The surface this nanobody covers is a patch of beta strands and adjoining loops on a Nudix hydrolase domain-containing protein from Bacillota. Aromatic side chains lie along the strands, and charged ones dot the loops. All structures and outcomes here are model predictions, so experiments might show something different.

The target sequence is: MCMVYDGKGRILALDKENDTYTGTTFPGGHVEKGETFQEAVIREVREETGLEIENPQLCGVYHWIKSGVHQVLFLYKTQEYKGTLRRSEEGPVYWIEREAFKKKELAGGMEYVLKIMESPQINECYMRLENGKYVETLY

The starting nanobody is: QVQLQESGGGLVQAGGSLRLSCAASGSFSGRYAMTWYRQAPGKQREWVATMFSDGIKSYASSVEGRFTLSRDNAKNTVYLQMNSLKPEDTAVYYCNLWVKKKDYWGQGTQVTVSS

Residues are numbered sequentially along each chain, not by an antibody scheme. At the outset, the binder's Trp47 and Phe52 lie against the target's Tyr94, its Trp98 covers the loop around the target's Pro92, and several salt bridges join the chains. Each trial is compared with the parent sequence, meaning the best design so far.

What happens when K57L in CDR2 is combined with K101R in CDR3? The result is a poorer predicted binder. The binder's Lys57 has no steady partner, while its Lys101 rests against the target's Glu17 and Asn18 and hydrogen-bonds to the Glu17 backbone. The variant cannot be placed reliably, and this trial cannot separate the mutations.

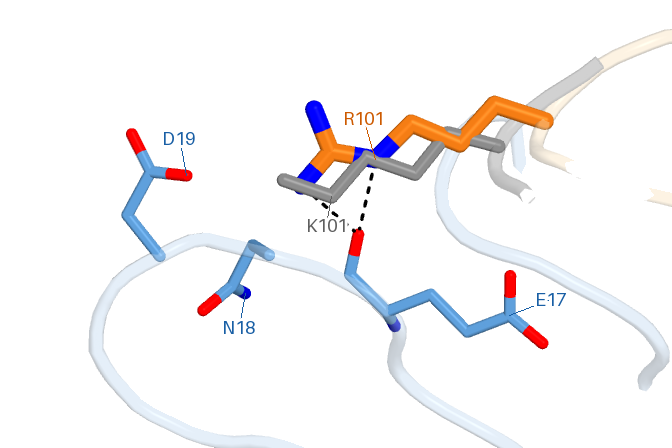
K101R is shown near the target's Glu17, Asn18 and Asp19, with the old side chain gray, the new one orange and target residues blue. The close-ups each come from a single predicted structure, whose polar contacts are dashed; the text follows the consensus of the predictions, so the two can differ.

How does S58R in CDR2 fare? It gives a poorer predicted binder, with no dependable binding position. The binder's Ser58 hydrogen-bonds to the backbone of the target's Trp95, and a long, charged arginine may not fit so close to a strand.

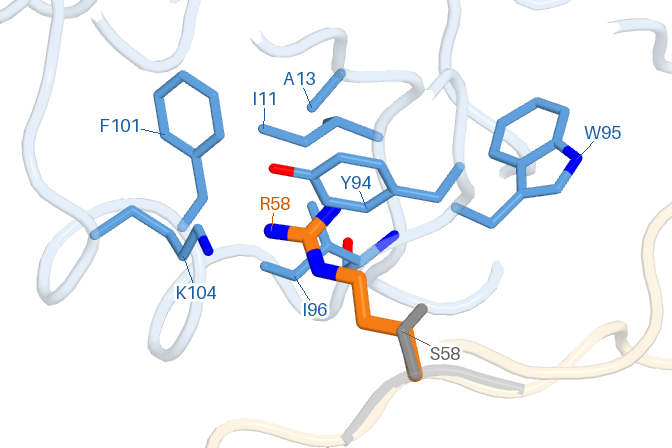
S58R, laid onto the parent's pose, is shown with the target's Tyr94, Trp95 and Ile96.

And K57L by itself? This too is a poorer predicted binder, and its placement is uncertain. Since the binder's Lys57 makes no lasting contact with the target, the contacts do not explain the loss.

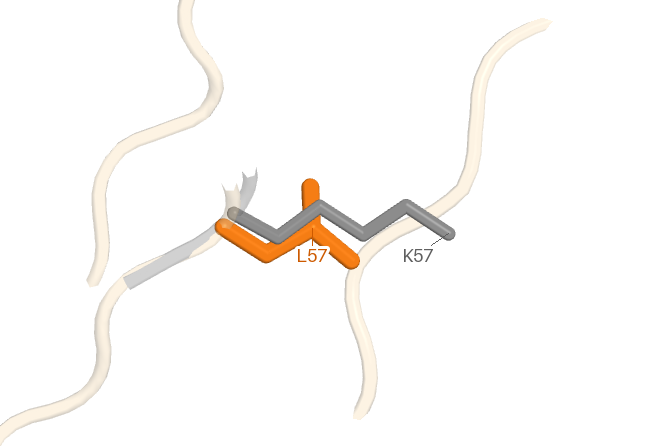
K57L is shown with no target residue near enough to draw.

Can lysine stand in for arginine in CDR1, as R31K? Predicted binding is poorer, and no clear arrangement of the complex emerges. The binder's Arg31 forms a salt bridge with the target's Glu105. Lysine keeps the charge but lacks the broad, flat guanidinium group, so charge alone seems insufficient here.

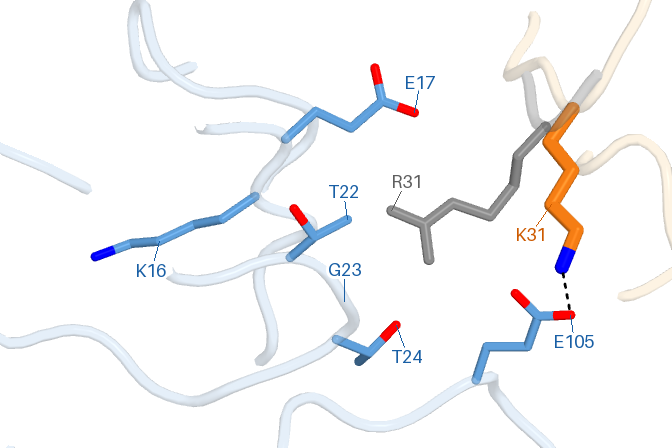
R31K is shown among the target's Lys16, Thr22, Gly23 and Glu105.

What does W98L do in CDR3? It makes a poorer predicted binder, whose position on the target is unresolved. The binder's Trp98 lies across the target's Arg87, Gly91 and Pro92. Flat rings suit glycine and proline surfaces, and leucine probably covers too little of this one.

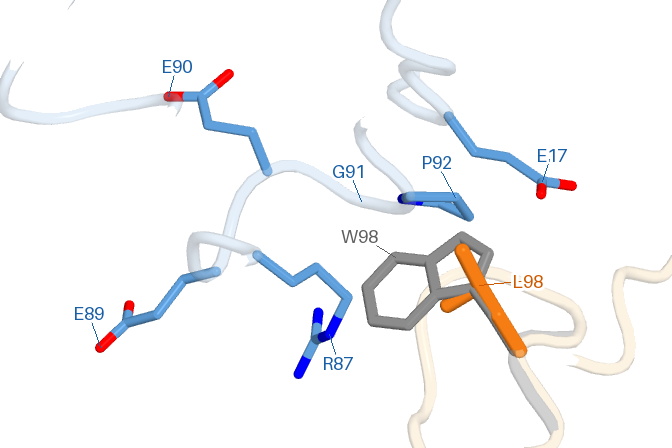
W98L is overlaid on the parent's pose beside the target's Arg87, Gly91 and Pro92.

Suppose R31K is paired with I56V in CDR2? The pair yields a poorer predicted binder, again without a trustworthy placement. In the parent, the binder's Arg31 pairs with the target's Glu105 and its Ile56 leans on the target's Lys104. R31K already loses ground alone, so valine's share is unknown.

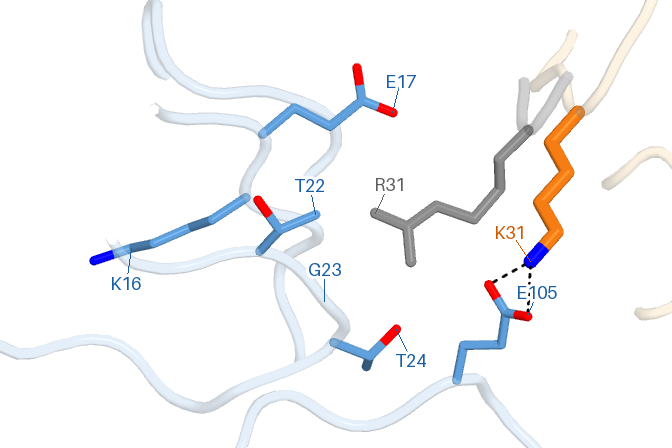
R31K is shown near the target's Lys16, Thr24 and Glu105.

What follows from Y59E in CDR2? The variant is a poorer predicted binder and has no well-defined docking position. The binder's Tyr59 hydrogen-bonds to the target's Arg10 through its backbone, which glutamate could also do. The contacts leave this unexplained, though the ring may support the nanobody's own structure.

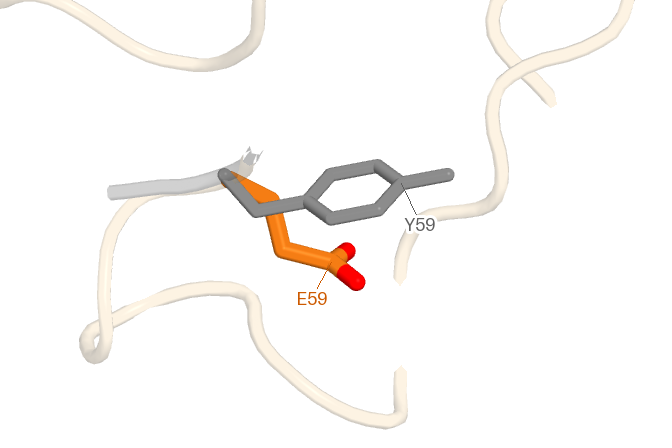
Y59E is shown with no target residue within drawing range.

What about S58V in CDR2? This is a far better predicted binder. The binder's residue 58 gives up its hydrogen bond to the target's Trp95 backbone and nestles against Tyr94 and Ile96, while the salt bridge from the binder's Glu64 to the target's Arg10 is lost. A small, nonpolar side chain plausibly suits these hydrophobic neighbours. S58V is carried into the parent sequence.

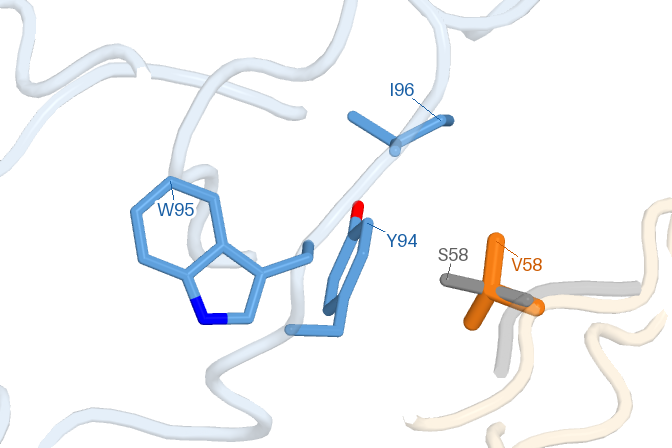
S58V is shown against the target's Tyr94, Trp95 and Ile96.

How does the new parent take F52V in CDR2? It becomes a far poorer predicted binder, with no reliable placement. The binder's Phe52 presses against the target's Tyr94 and Lys104, and valine is probably too short to fill that space.

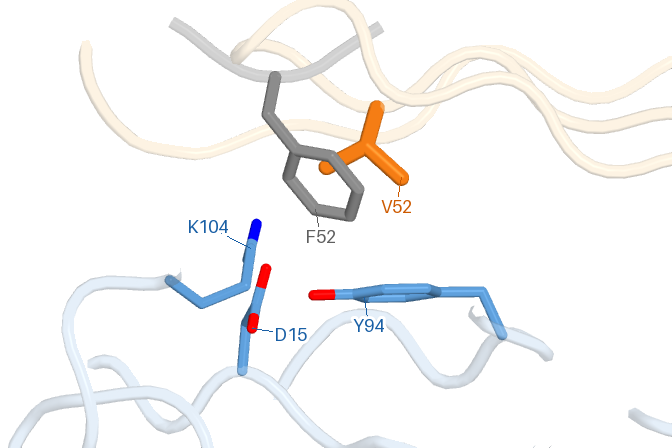
F52V is shown with the target's Asp15, Tyr94 and Lys104.

Does F52I behave differently? No, it is also a far poorer predicted binder whose position stays uncertain. Isoleucine is larger than valine, but both branch next to the backbone, a shape that may reproduce the ring's contact with the target's Tyr94 and Lys104 badly.

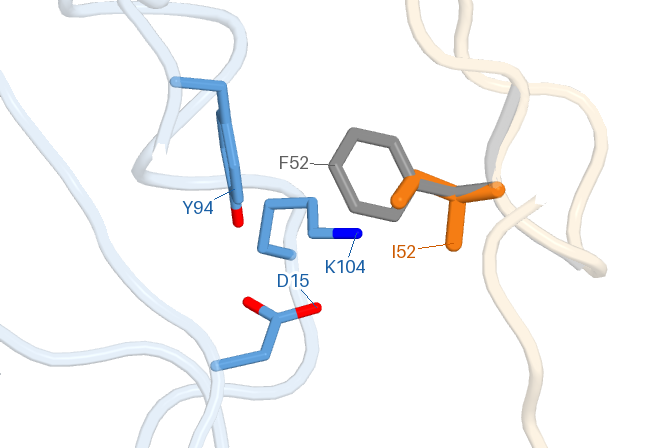
F52I is superimposed on the parent's pose near the target's Asp15, Tyr94 and Lys104.

What do R31K and I56V do now that the binder carries Val58? Together they give a poorer predicted binder. The binder's Arg31 only grazes the target in this parent, whereas Lys31 forms a salt bridge with the target's Glu105. Val56, however, loses isoleucine's contact with the target's Lys103 and Lys104.

Elsewhere, the binder's Glu64 regains the target's Arg10 and its Lys101 hydrogen-bonds to Glu17, but its Tyr37 leaves Arg87 and its Phe52 leaves Lys104. The lost packing may outweigh the polar gains, though neither mutation is isolated.

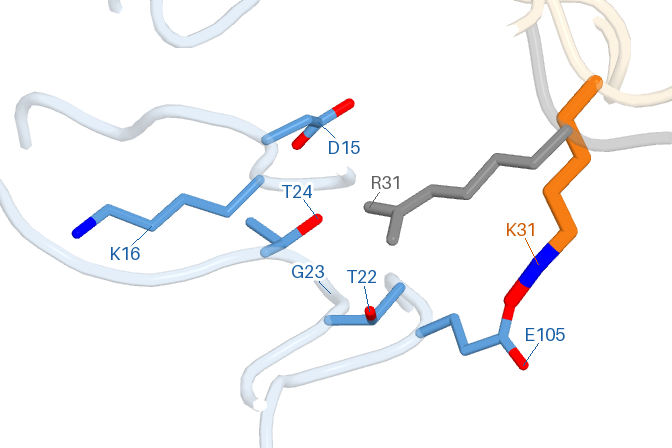
R31K is shown with the target's Asp15, Lys16 and Glu105.

Where does F52L lead? It produces a far poorer predicted binder that cannot be positioned with any certainty. Leucine is hydrophobic but not flat, and in this parent it apparently cannot replace the ring that lies against the target's Tyr94 and Lys104.

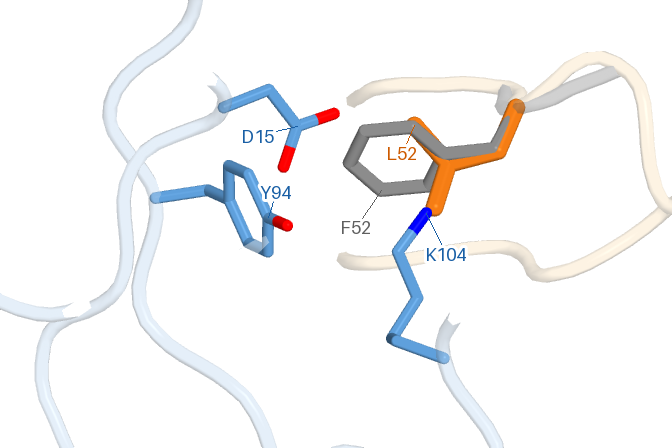
F52L, placed on the parent's pose, is shown beside the target's Asp15, Tyr94 and Lys104.

What comes of combining I56V with K101R? Predicted binding is far poorer. The binder's Ile56 rests on the target's Lys103 and Lys104, while Val56 only brushes Ile96 and Lys104. The binder's Arg101 keeps contact with the target's Glu17 and hydrogen-bonds to its backbone, but loses lysine's contact with Asn18 and salt bridge to Asp19.

The binder's Phe52 also slips off the target's Lys104, although its Glu64 regains Arg10. Both mutated sites shed contacts, so either could be responsible.

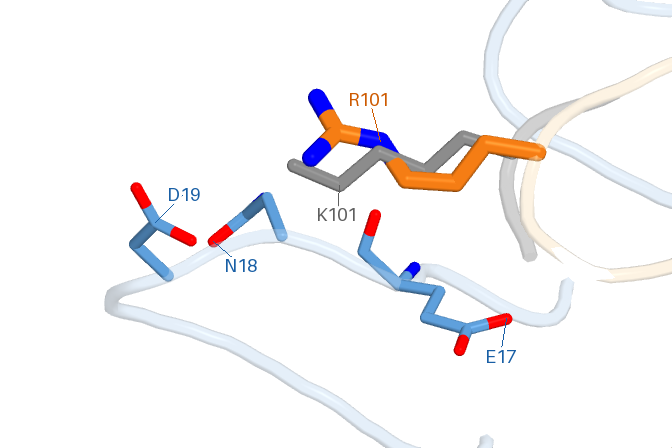
K101R is shown beside the target's Glu17, Asn18 and Asp19.

How about W98I in CDR3? The outcome is a far poorer predicted binder with an unsettled position. The binder's Trp98 spans the target's Arg87, Glu90, Gly91 and Pro92. As with leucine, a smaller aliphatic group seems unable to replace the broad indole ring.

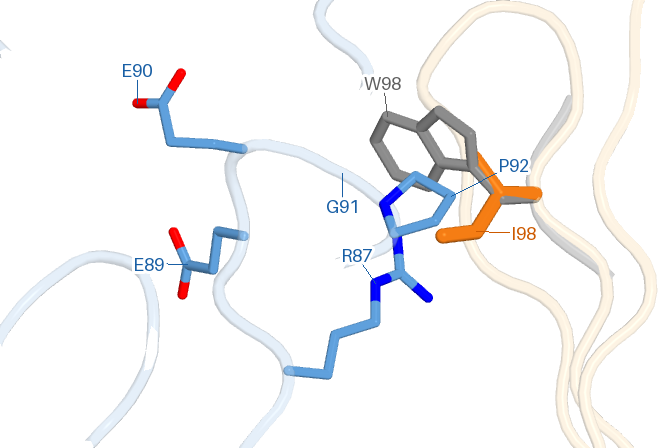
W98I is laid onto the parent's pose near the target's Arg87, Glu90, Gly91 and Pro92.

What does R31Y bring to CDR1? It gives a better predicted binder. Where the binder's Arg31 merely skims the target's Lys16, Thr22, Gly23 and Glu105, Tyr31 hydrogen-bonds to Asp15 and Lys104. Its hydroxyl can both donate and accept, which probably suits these oppositely charged neighbours.

The binder's Trp98 also reaches the target's Asp15 and its Glu64 recovers Arg10, while its Phe52 loses Lys104. R31Y joins S58V in the parent sequence.

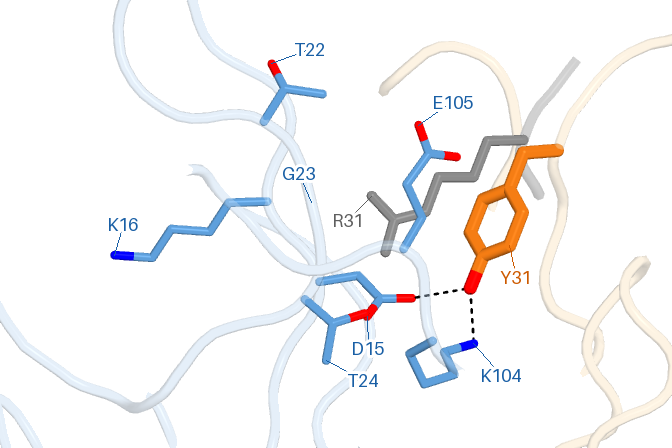
R31Y is shown with the target's Asp15, Lys104 and Glu105.

What is the effect of N96W in CDR3? The variant is a far poorer predicted binder, and no convincing complex emerges. The binder's Asn96 has only a glancing contact with the target's Arg87. That need not mean there is spare room, and tryptophan may crowd the interface or distort the binder's loop.

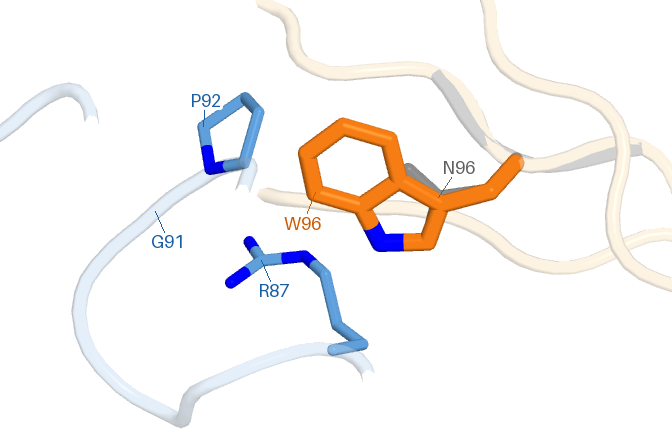
N96W is overlaid on the parent's pose with the target's Arg87, Gly91 and Pro92.

What if CDR1 takes both Y31N and A33L? That makes a far poorer predicted binder, with its placement in doubt. Asparagine may be too short for the hydrogen bonds that the binder's Tyr31 makes to the target's Asp15 and Lys104. Leucine may be too bulky where the binder's Ala33 lightly meets the target's Pro92. Their effects cannot be separated.

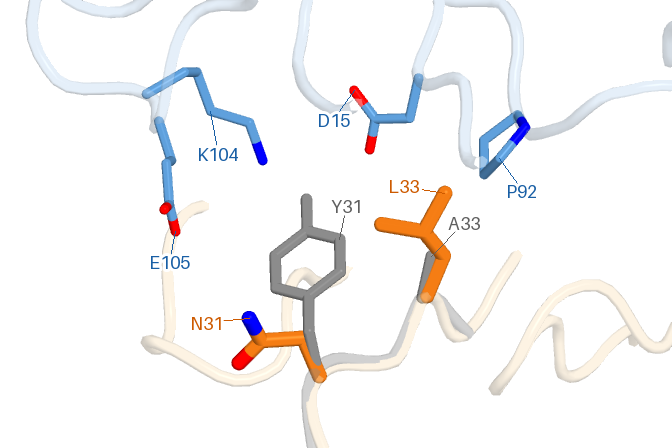
Y31N and A33L, set onto the parent's pose, are shown with the target's Asp15, Pro92 and Lys104.

How do F52L and V58S fare together in CDR2? The combination is a better predicted binder. The binder's Leu52 keeps the contact with the target's Tyr94. Its Ser58 also touches Tyr94, trading valine's contact with Ile96 for the hydrogen bond to the Trp95 backbone. The binder's Tyr31 loses its bond to the target's Lys104 but settles against Asp15, Glu17 and Pro92, while its Trp47 leaves Tyr94 and its Ile56 leaves Lys104.

Earlier, leucine at 52 lost ground and valine at 58 gained it, so context evidently matters. With Tyr31 present the interface may settle differently, but neither mutation can take the credit alone. Both are kept.

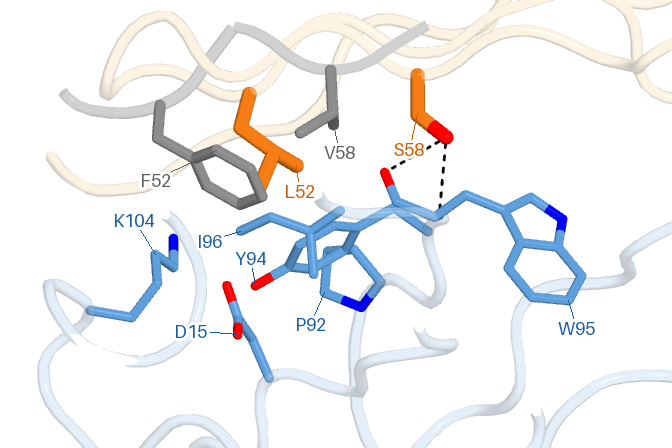
V58S and F52L are shown with the target's Tyr94, Trp95, Ile96 and Lys104.

This design is the best overall, a far better predicted binder than the start, with a confidently modelled interface. Because position 58 has returned to serine, it differs from the start only by R31Y and F52L.

Its sequence is: QVQLQESGGGLVQAGGSLRLSCAASGSFSGYYAMTWYRQAPGKQREWVATMLSDGIKSYASSVEGRFTLSRDNAKNTVYLQMNSLKPEDTAVYYCNLWVKKKDYWGQGTQVTVSS

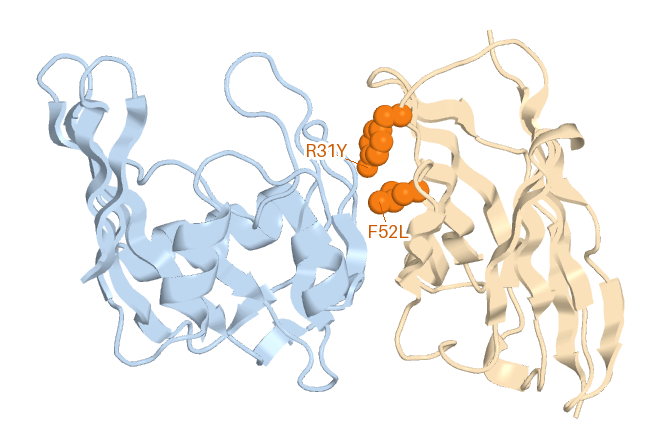
The whole final complex is shown with the target pale blue, the binder pale orange and the side chains that differ from the start as orange spheres.

What, then, does this target want from a binder? The predictions favor hydrophobic cover for the target's strand from Tyr94 to Ile96, supplied by the binder's Trp47, Ile56 and residue 52. Position 58 suits a small side chain, serine or valine depending on its neighbours. Position 52 takes phenylalanine, or leucine in the company of Tyr31 and Ser58.

Over the loops, the predictions favor broad rings: the binder's Tyr31 against the target's Asp15, Glu17 and Pro92, and its Trp98 across Arg87, Gly91 and Pro92. Around these, the binder's Asp54, Glu64 and Asp103 pair with the target's Lys104, Arg10 and Arg87 respectively, and its Lys101 bonds to the Glu17 backbone.

In the binder, the predictions argue against shrinking Trp98, putting valine or isoleucine at 52, and adding bulk such as arginine at 58 or tryptophan at 96. K57L, Y59E and R31K also lower predicted binding, while I56V, K101R, Y31N and A33L are suspect only as members of losing pairs.